# Mutating a nanobody against a four-helix bundle

The target was a four-helix bundle protein from the Bacteroidota/Chlorobiota group, possibly one domain of a longer chain. Every structure described here, and every gain, loss or tie in binding, was estimated by computation rather than measured.

Target sequence: MKENDLLTRTFTFGVNCLKFLRSLPNDPESKLIRFQLGKSATSIGANYEESQAGSSKADFKNKVKIALREARESNFWLRILEKLEGYDSEEFKALLNESAELKNILAAIVNNTKL

Starting nanobody: EVQLVESGGGVVQPGGSLRLSCAASGFTISSYDMYWYRQAAGIERELIASILQVGVTWYVDSVKGRFTISRDNSENTMYLQMNSLRAEDTGLYYCARYRPYDDDSGFSSPETKYYWGQGTLVTVSS

Predicted starting complex, target first:
Amino acid sequence: MKENDLLTRTFTFGVNCLKFLRSLPNDPESKLIRFQLGKSATSIGANYEESQAGSSKADFKNKVKIALREARESNFWLRILEKLEGYDSEEFKALLNESAELKNILAAIVNNTKL
Amino acid sequence: EVQLVESGGGVVQPGGSLRLSCAASGFTISSYDMYWYRQAAGIERELIASILQVGVTWYVDSVKGRFTISRDNSENTMYLQMNSLRAEDTGLYYCARYRPYDDDSGFSSPETKYYWGQGTLVTVSS
């Protein structure tokens, strides 16, 4: 069985972030992070999937750049959560690490896509 | 059944070289993104290199310029060429293939994110 690993991986990250975010309390800073991280985390996969439908190398690179920006933002919000007390579960650490890995992988794709 | 078997580890002097191999079975290595991790004693596994299906490579800064990831599709094997080895490169080296999310686990972790090999030990000592 052959699948595009990064399509699946970015989709799964978005789903796992949304599941995690359901557990946040309803105080104002948690509501902000739930919304912003939920949006950025799901946008990674959405933009990477759109890059697969592009008709040119330039279009592909542009869509992956957007996915990269969303991965950097997701990593940022997760790092903010890390600095708030009470966010040290294995689930949280796994999401934080995955956001950093996706950021690095997407950056490598952008840097290796020459026009 | 997906299996990954690392080999090529050993004891080497600082400045020396080793080539690690990751023999894959149960899948075609060129159809998947592949990864190398290492684990020093008392530390979590660290992603050090990747080779995507399309051939794009990435390296962590501490090994960039010294390590080279590659694959030989005819042998269904991935390699890690390690040059200019340092004491801090000592550790257990794993190859990995991404494993799609499995609803039955209900849990996302490095162990469930990948298929892993058993590891091969690299010791860099004078």

Residues are numbered sequentially along each chain, not by an antibody scheme. The starting design lay across helices near the two ends of the target's sequence. In CDR1, D33 met the target's D5, while Y35 reached its R9 and I105. CDR2 laid L52, V56 and W58 over the target's N104 to N112 stretch, and framework residues Y37 and L47 met its E101. From CDR3, Y98, Y101 and S108 followed the target's first helix, while K113 and Y114 engaged the charged patch around its E101.

1. Should D33T be adopted, the prediction ran, the target would be held far more weakly than by the starting design. D33 had rested against the target's D5 and made a backbone hydrogen bond to it, despite their shared negative charge. Threonine removed that repulsion, yet the binder could no longer be placed reliably, suggesting that aspartate's fit or effect on loop shape mattered more.

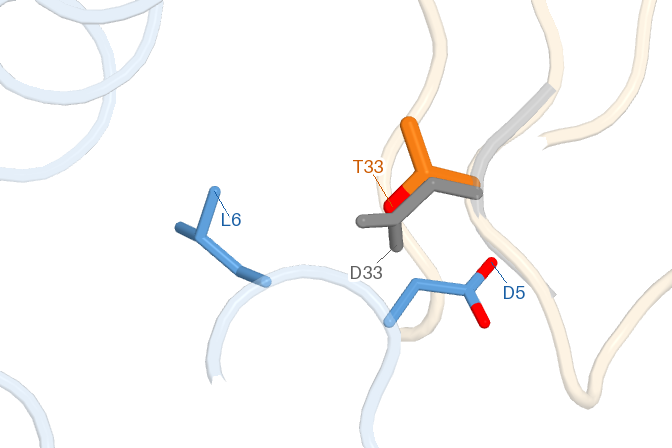
D33T overlaid on the earlier pose, with the old side chain gray, the new one orange and target residues D5 and L6 blue. Each close-up shows one of several predicted models, with close polar atoms joined by dashes; the text counts only contacts that most of the models share.

2. With W58V, the modelled binder appeared to bind less tightly. The CDR2 tryptophan had covered the target's N104 and A108, whereas the short valine reached only A108. The binder's V56 also lost touch with that alanine, and a new backbone hydrogen bond from T57 to the target's N112 evidently did not compensate.

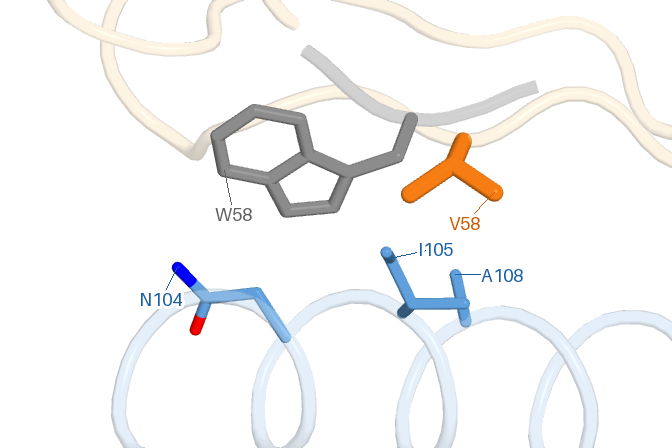
W58V beside target residues N104, I105 and A108.

3. Set against the starting design, Y32K was predicted to bind better, and it was carried forward. The CDR1 tyrosine had only grazed the target's K2 and D5. Lysine formed salt bridges with the target's E3 and D5, so the gain probably came from placing a flexible positive charge beside this acidic patch.

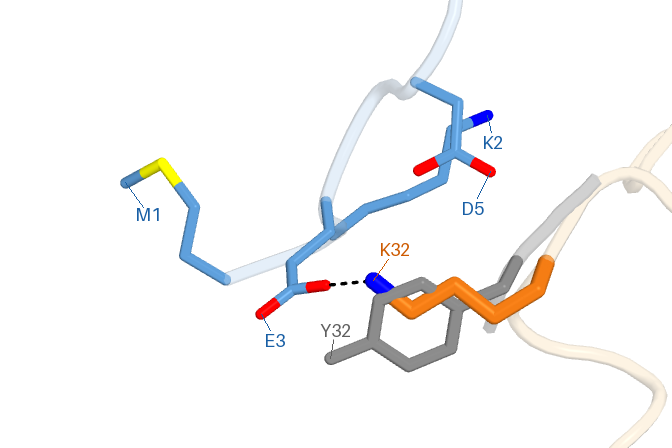
Y32K beside target residues M1, K2, E3 and D5.

4. Were S108A added, the target would be expected to stay about as tightly held. In the best design so far, this CDR3 serine only brushed the target's N16 and A94, and alanine did the same. The hydroxyl seemed to contribute little, and the mutation was not kept.

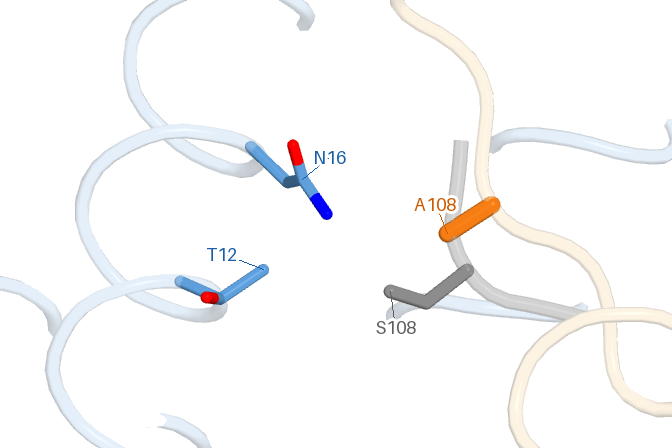
S108A near target residues T12 and N16.

5. With L52I, Y101S and S109I together, predicted binding weakened. In CDR2, isoleucine kept leucine's contact with the target's I109 but lost I105. In CDR3, S101 gave up the tyrosine's packing against the target's T12 and its hydrogen bond, by then made to N16, while position 109 stayed peripheral. The binder's Q53 and F107 gained contacts with the target's D5 backbone and F20, respectively. No single mutation could be blamed.

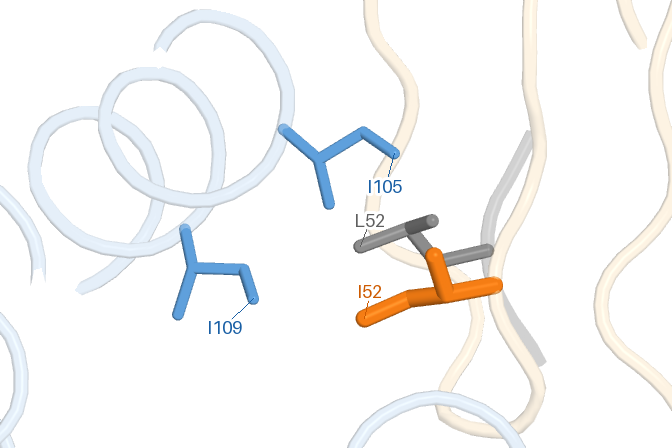
L52I beside target residues I105 and I109.

6. Compared with the best design so far, D104Y was computed to be roughly equivalent. The CDR3 aspartate had hardly reached the target's K19, while the larger tyrosine lay against it. That added contact brought no clear benefit, so aspartate stayed.

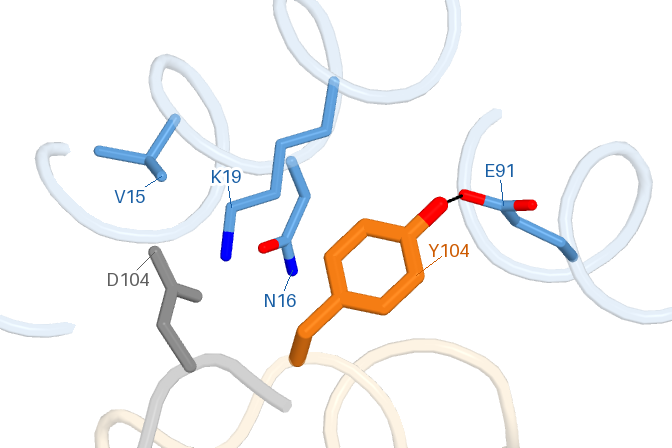
D104Y near target residues V15, N16, K19 and E91.

7. Should D33G be adopted, the predicted hold on the target would be far weaker. Glycine removed the side chain that had nestled against the target's D5, and no dependable pose emerged. As with threonine, losing the negative charge did not help, again pointing to a structural role for this CDR1 aspartate.

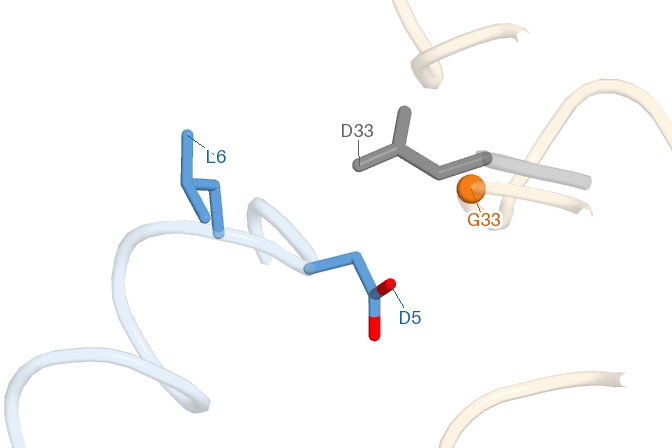
D33G beside target residues D5 and L6.

8. With D33Y, Q53W and K113Q, the binder appeared far weaker in the prediction. The mutations put bulky rings where D33 had met the target's D5 and Q53 its K2, and removed the charge behind K113's salt bridges to the target's E98 and E101. The resulting pose was too uncertain to read. Since replacing D33 alone had been so damaging, the cost of the other mutations remained unknown.

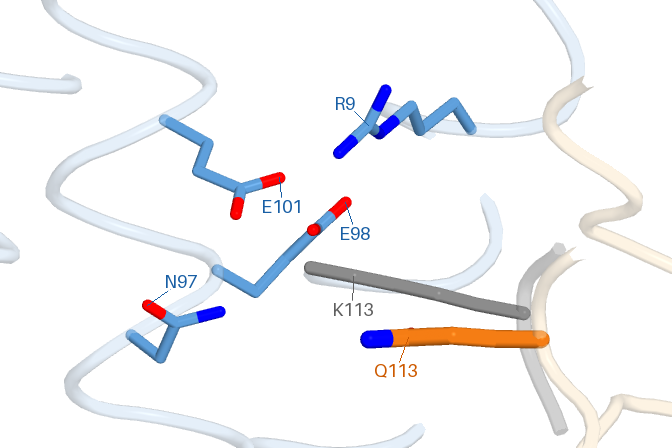
K113Q overlaid on the earlier pose, with target residues R9, N97, E98 and E101.

9. Against the best design so far, Y101F came out about level in predicted binding and was not kept. Phenylalanine preserved the ring's contact with the target's T12 but lacked the hydroxyl that had bonded to N16. The binder's K32 also lost its salt bridge to the target's E3. Neither polar contact seemed essential.

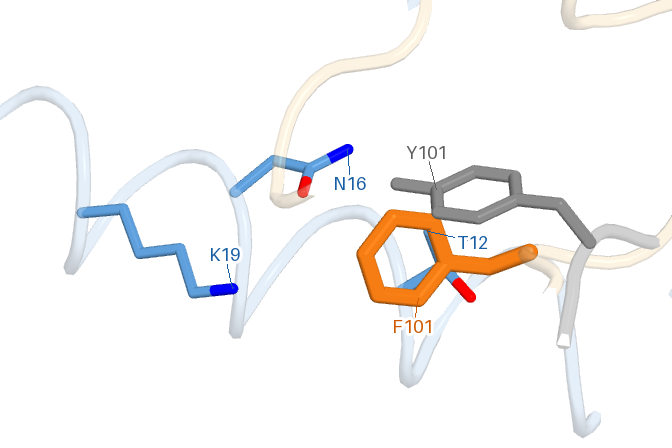
Y101F beside target residues T12, N16 and K19.

10. Were L52M adopted, the target would be held more weakly, according to the model. Leucine had spanned the target's I105 and I109, while methionine touched only I105. Both side chains are hydrophobic, so leucine's branched shape probably suited this patch better.

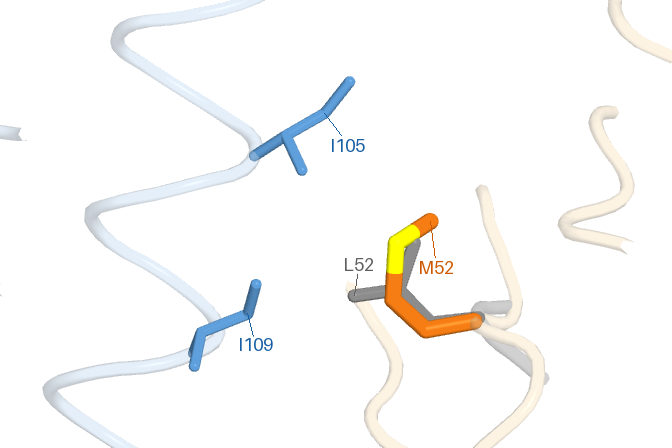
L52M beside target residues I105 and I109.

11. With Y35R, computed binding fell sharply, and no trustworthy pose remained. The CDR1 tyrosine had hydrogen-bonded to the target's R9 while leaning on its I105. Arginine would put a positive charge beside R9 and take an aromatic ring away from I105, either of which could explain the loss.

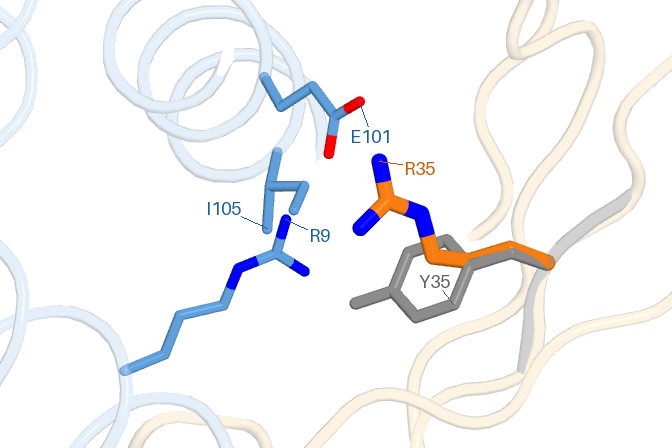
Y35R overlaid on the earlier pose, with target residues R9, E101 and I105.

12. Relative to the best design so far, Y101P was predicted to bind better, and it joined Y32K. Proline kept the contact with the target's T12. The tyrosine's hydrogen bond to the target's N16 disappeared, but the binder's G106 made a backbone bond there instead. Proline restricts the backbone and may have favored a CDR3 shape that fitted the helix.

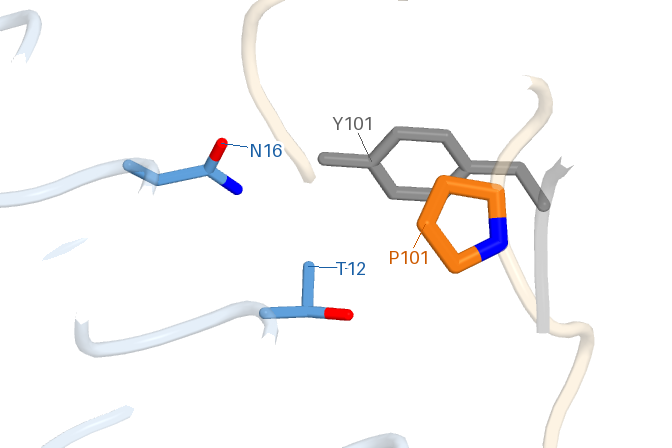
Y101P beside target residues T12 and N16.

13. Should S108A be added to this proline-bearing design, the expected hold would be about the same. Alanine, like serine, only skimmed the target's N16 and A94. The bond from the binder's G106 to N16 vanished at no clear cost, suggesting that it alone did not explain proline's advantage. Serine stayed.

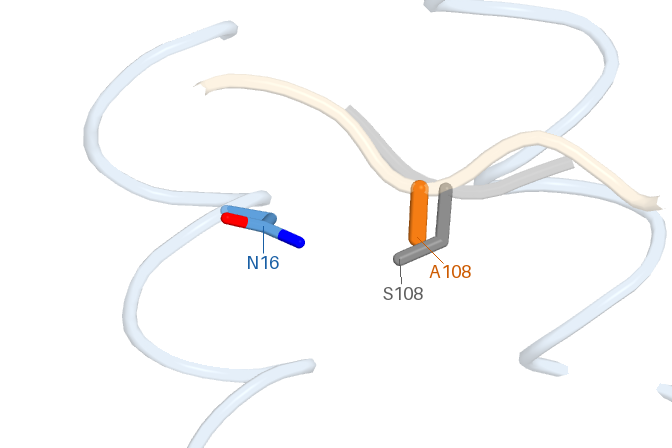
S108A near target residue N16.

14. With L52N, P101L and D104R, the modelled binder appeared to bind less tightly. Polar N52 lost the target's I105 and scarcely reached I109, L101 only grazed the target's T12, and R104 lost even the aspartate's faint contact with K19. The binder's K113 gained a hydrogen bond to the target's N97, while G106 lost its bond to the target's N16. Poorer packing was a plausible cause, though the mutations' shares could not be separated.

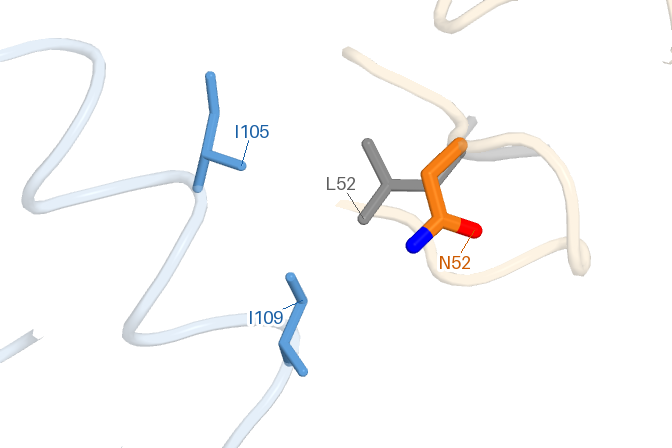
L52N beside target residues I105 and I109.

15. Next to the best design so far, P110L was computed to be about equal and was left out. The CDR3 proline had made no lasting contact, and leucine reached only the fringes of the target's N97 and E101. A new hydrogen bond from the binder's K113 to N97 made no evident difference.

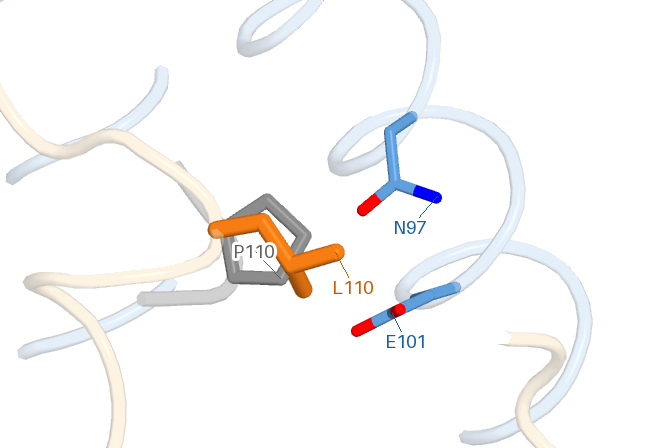
P110L near target residues N97 and E101.

16. Were Y98D adopted, the target would be expected to be held far more weakly. This CDR3 ring had lain across the target's D5, T8 and R9, and without it the binder found no convincing position. Aspartate was probably too small to cover that surface, and it would bring more negative charge near D5.

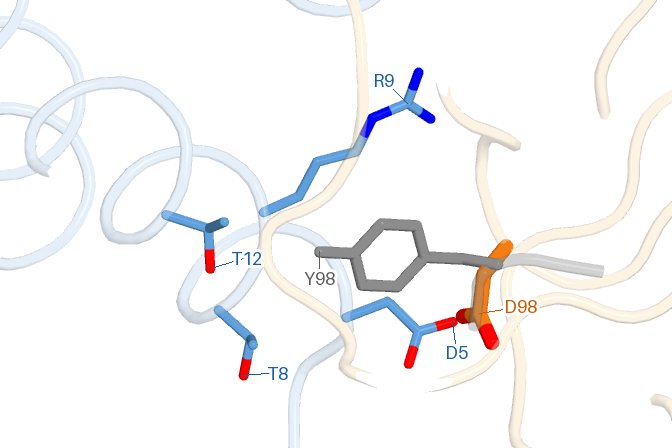
Y98D overlaid on the earlier pose, with target residues D5, T8, R9 and T12.

17. With W58M, the binder appeared to bind about as tightly in the model, so tryptophan stayed. Methionine retained contact with the target's N104 and A108, and the binder's F107 picked up the target's A94. Taken with the valine result, this suggested that reach mattered more than aromaticity at position 58.

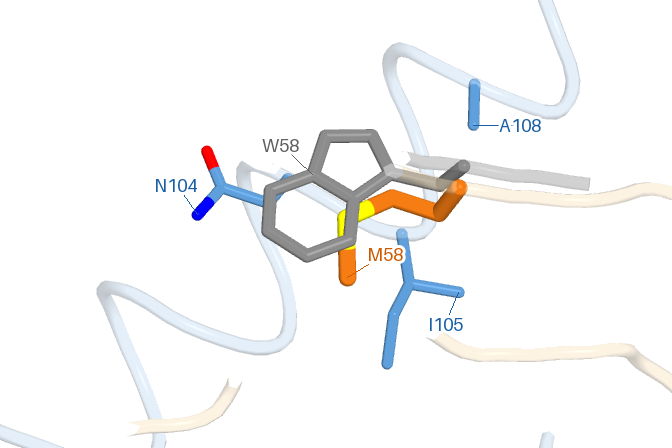
W58M beside target residues N104, I105 and A108.

18. Set against the best design so far, Q53K, D104Y and S108A together were predicted to bind better, and all were kept. K53, like the glutamine, hardly met the target's E3. Y104, however, went well beyond the aspartate's light touch, settling onto the target's F11, T12 and V15 with a hydrogen bond to T12 and a backbone bond to K19. A108 now sat snugly against the target's N16 and L95, and G106 switched its backbone bond from the target's N16 to K19. D104Y and S108A had each been neutral alone, so the loop changes may have cooperated, perhaps helped by P101, but no design isolated the cause.

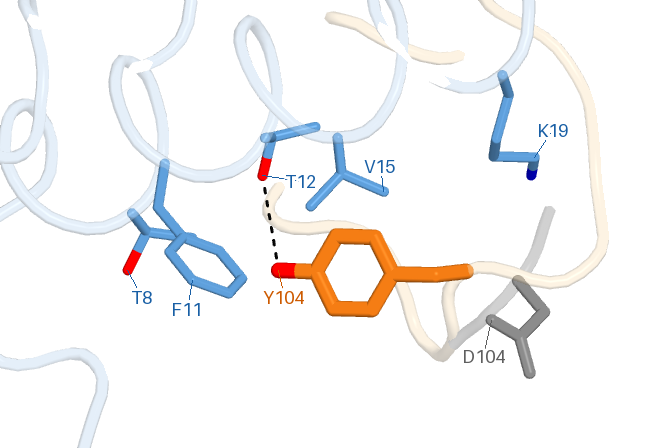
D104Y among target residues T8, F11, T12, V15 and K19.

The best design overall carried Y32K, Q53K, Y101P, D104Y and S108A. It was predicted to bind far better than the start, with a confidently modelled interface.

Final nanobody: EVQLVESGGGVVQPGGSLRLSCAASGFTISSKDMYWYRQAAGIERELIASILKVGVTWYVDSVKGRFTISRDNSENTMYLQMNSLRAEDTGLYYCARYRPPDDYSGFASPETKYYWGQGTLVTVSS

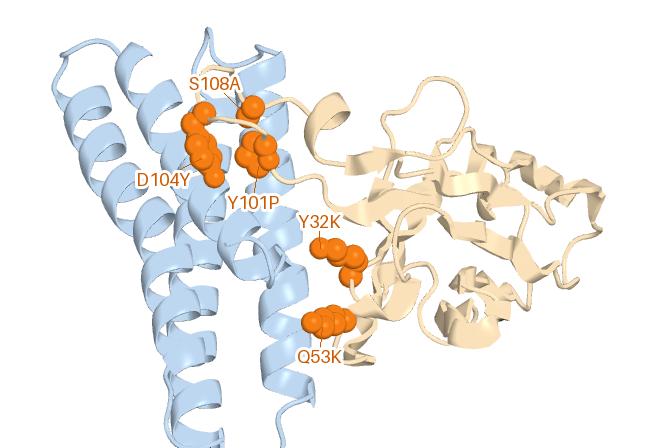
The final complex, with the target pale blue, the binder pale orange and side chains that differ from the start as orange spheres.

For this target, the predictions favored a binder anchored by aspartate at 33 and tyrosines at 35 and 98, gathered around the target's D5 and R9. In CDR2 they preferred leucine at 52 to span the target's I105 and I109, and a long hydrophobic side chain at 58 to reach its N104 and A108. The binder's Y37, K113 and Y114 supplied polar partners for the target's E101, though none was tested alone.

The predictions also rewarded lysine at binder position 32, facing the target's D5, and proline at 101, against its T12. Tyrosine at 104 and alanine at 108 were favored as part of a combination with K53. The changes to avoid were replacing the binder's D33, putting arginine at 35 or aspartate at 98, shortening 58 to valine, and altering leucine's shape at 52.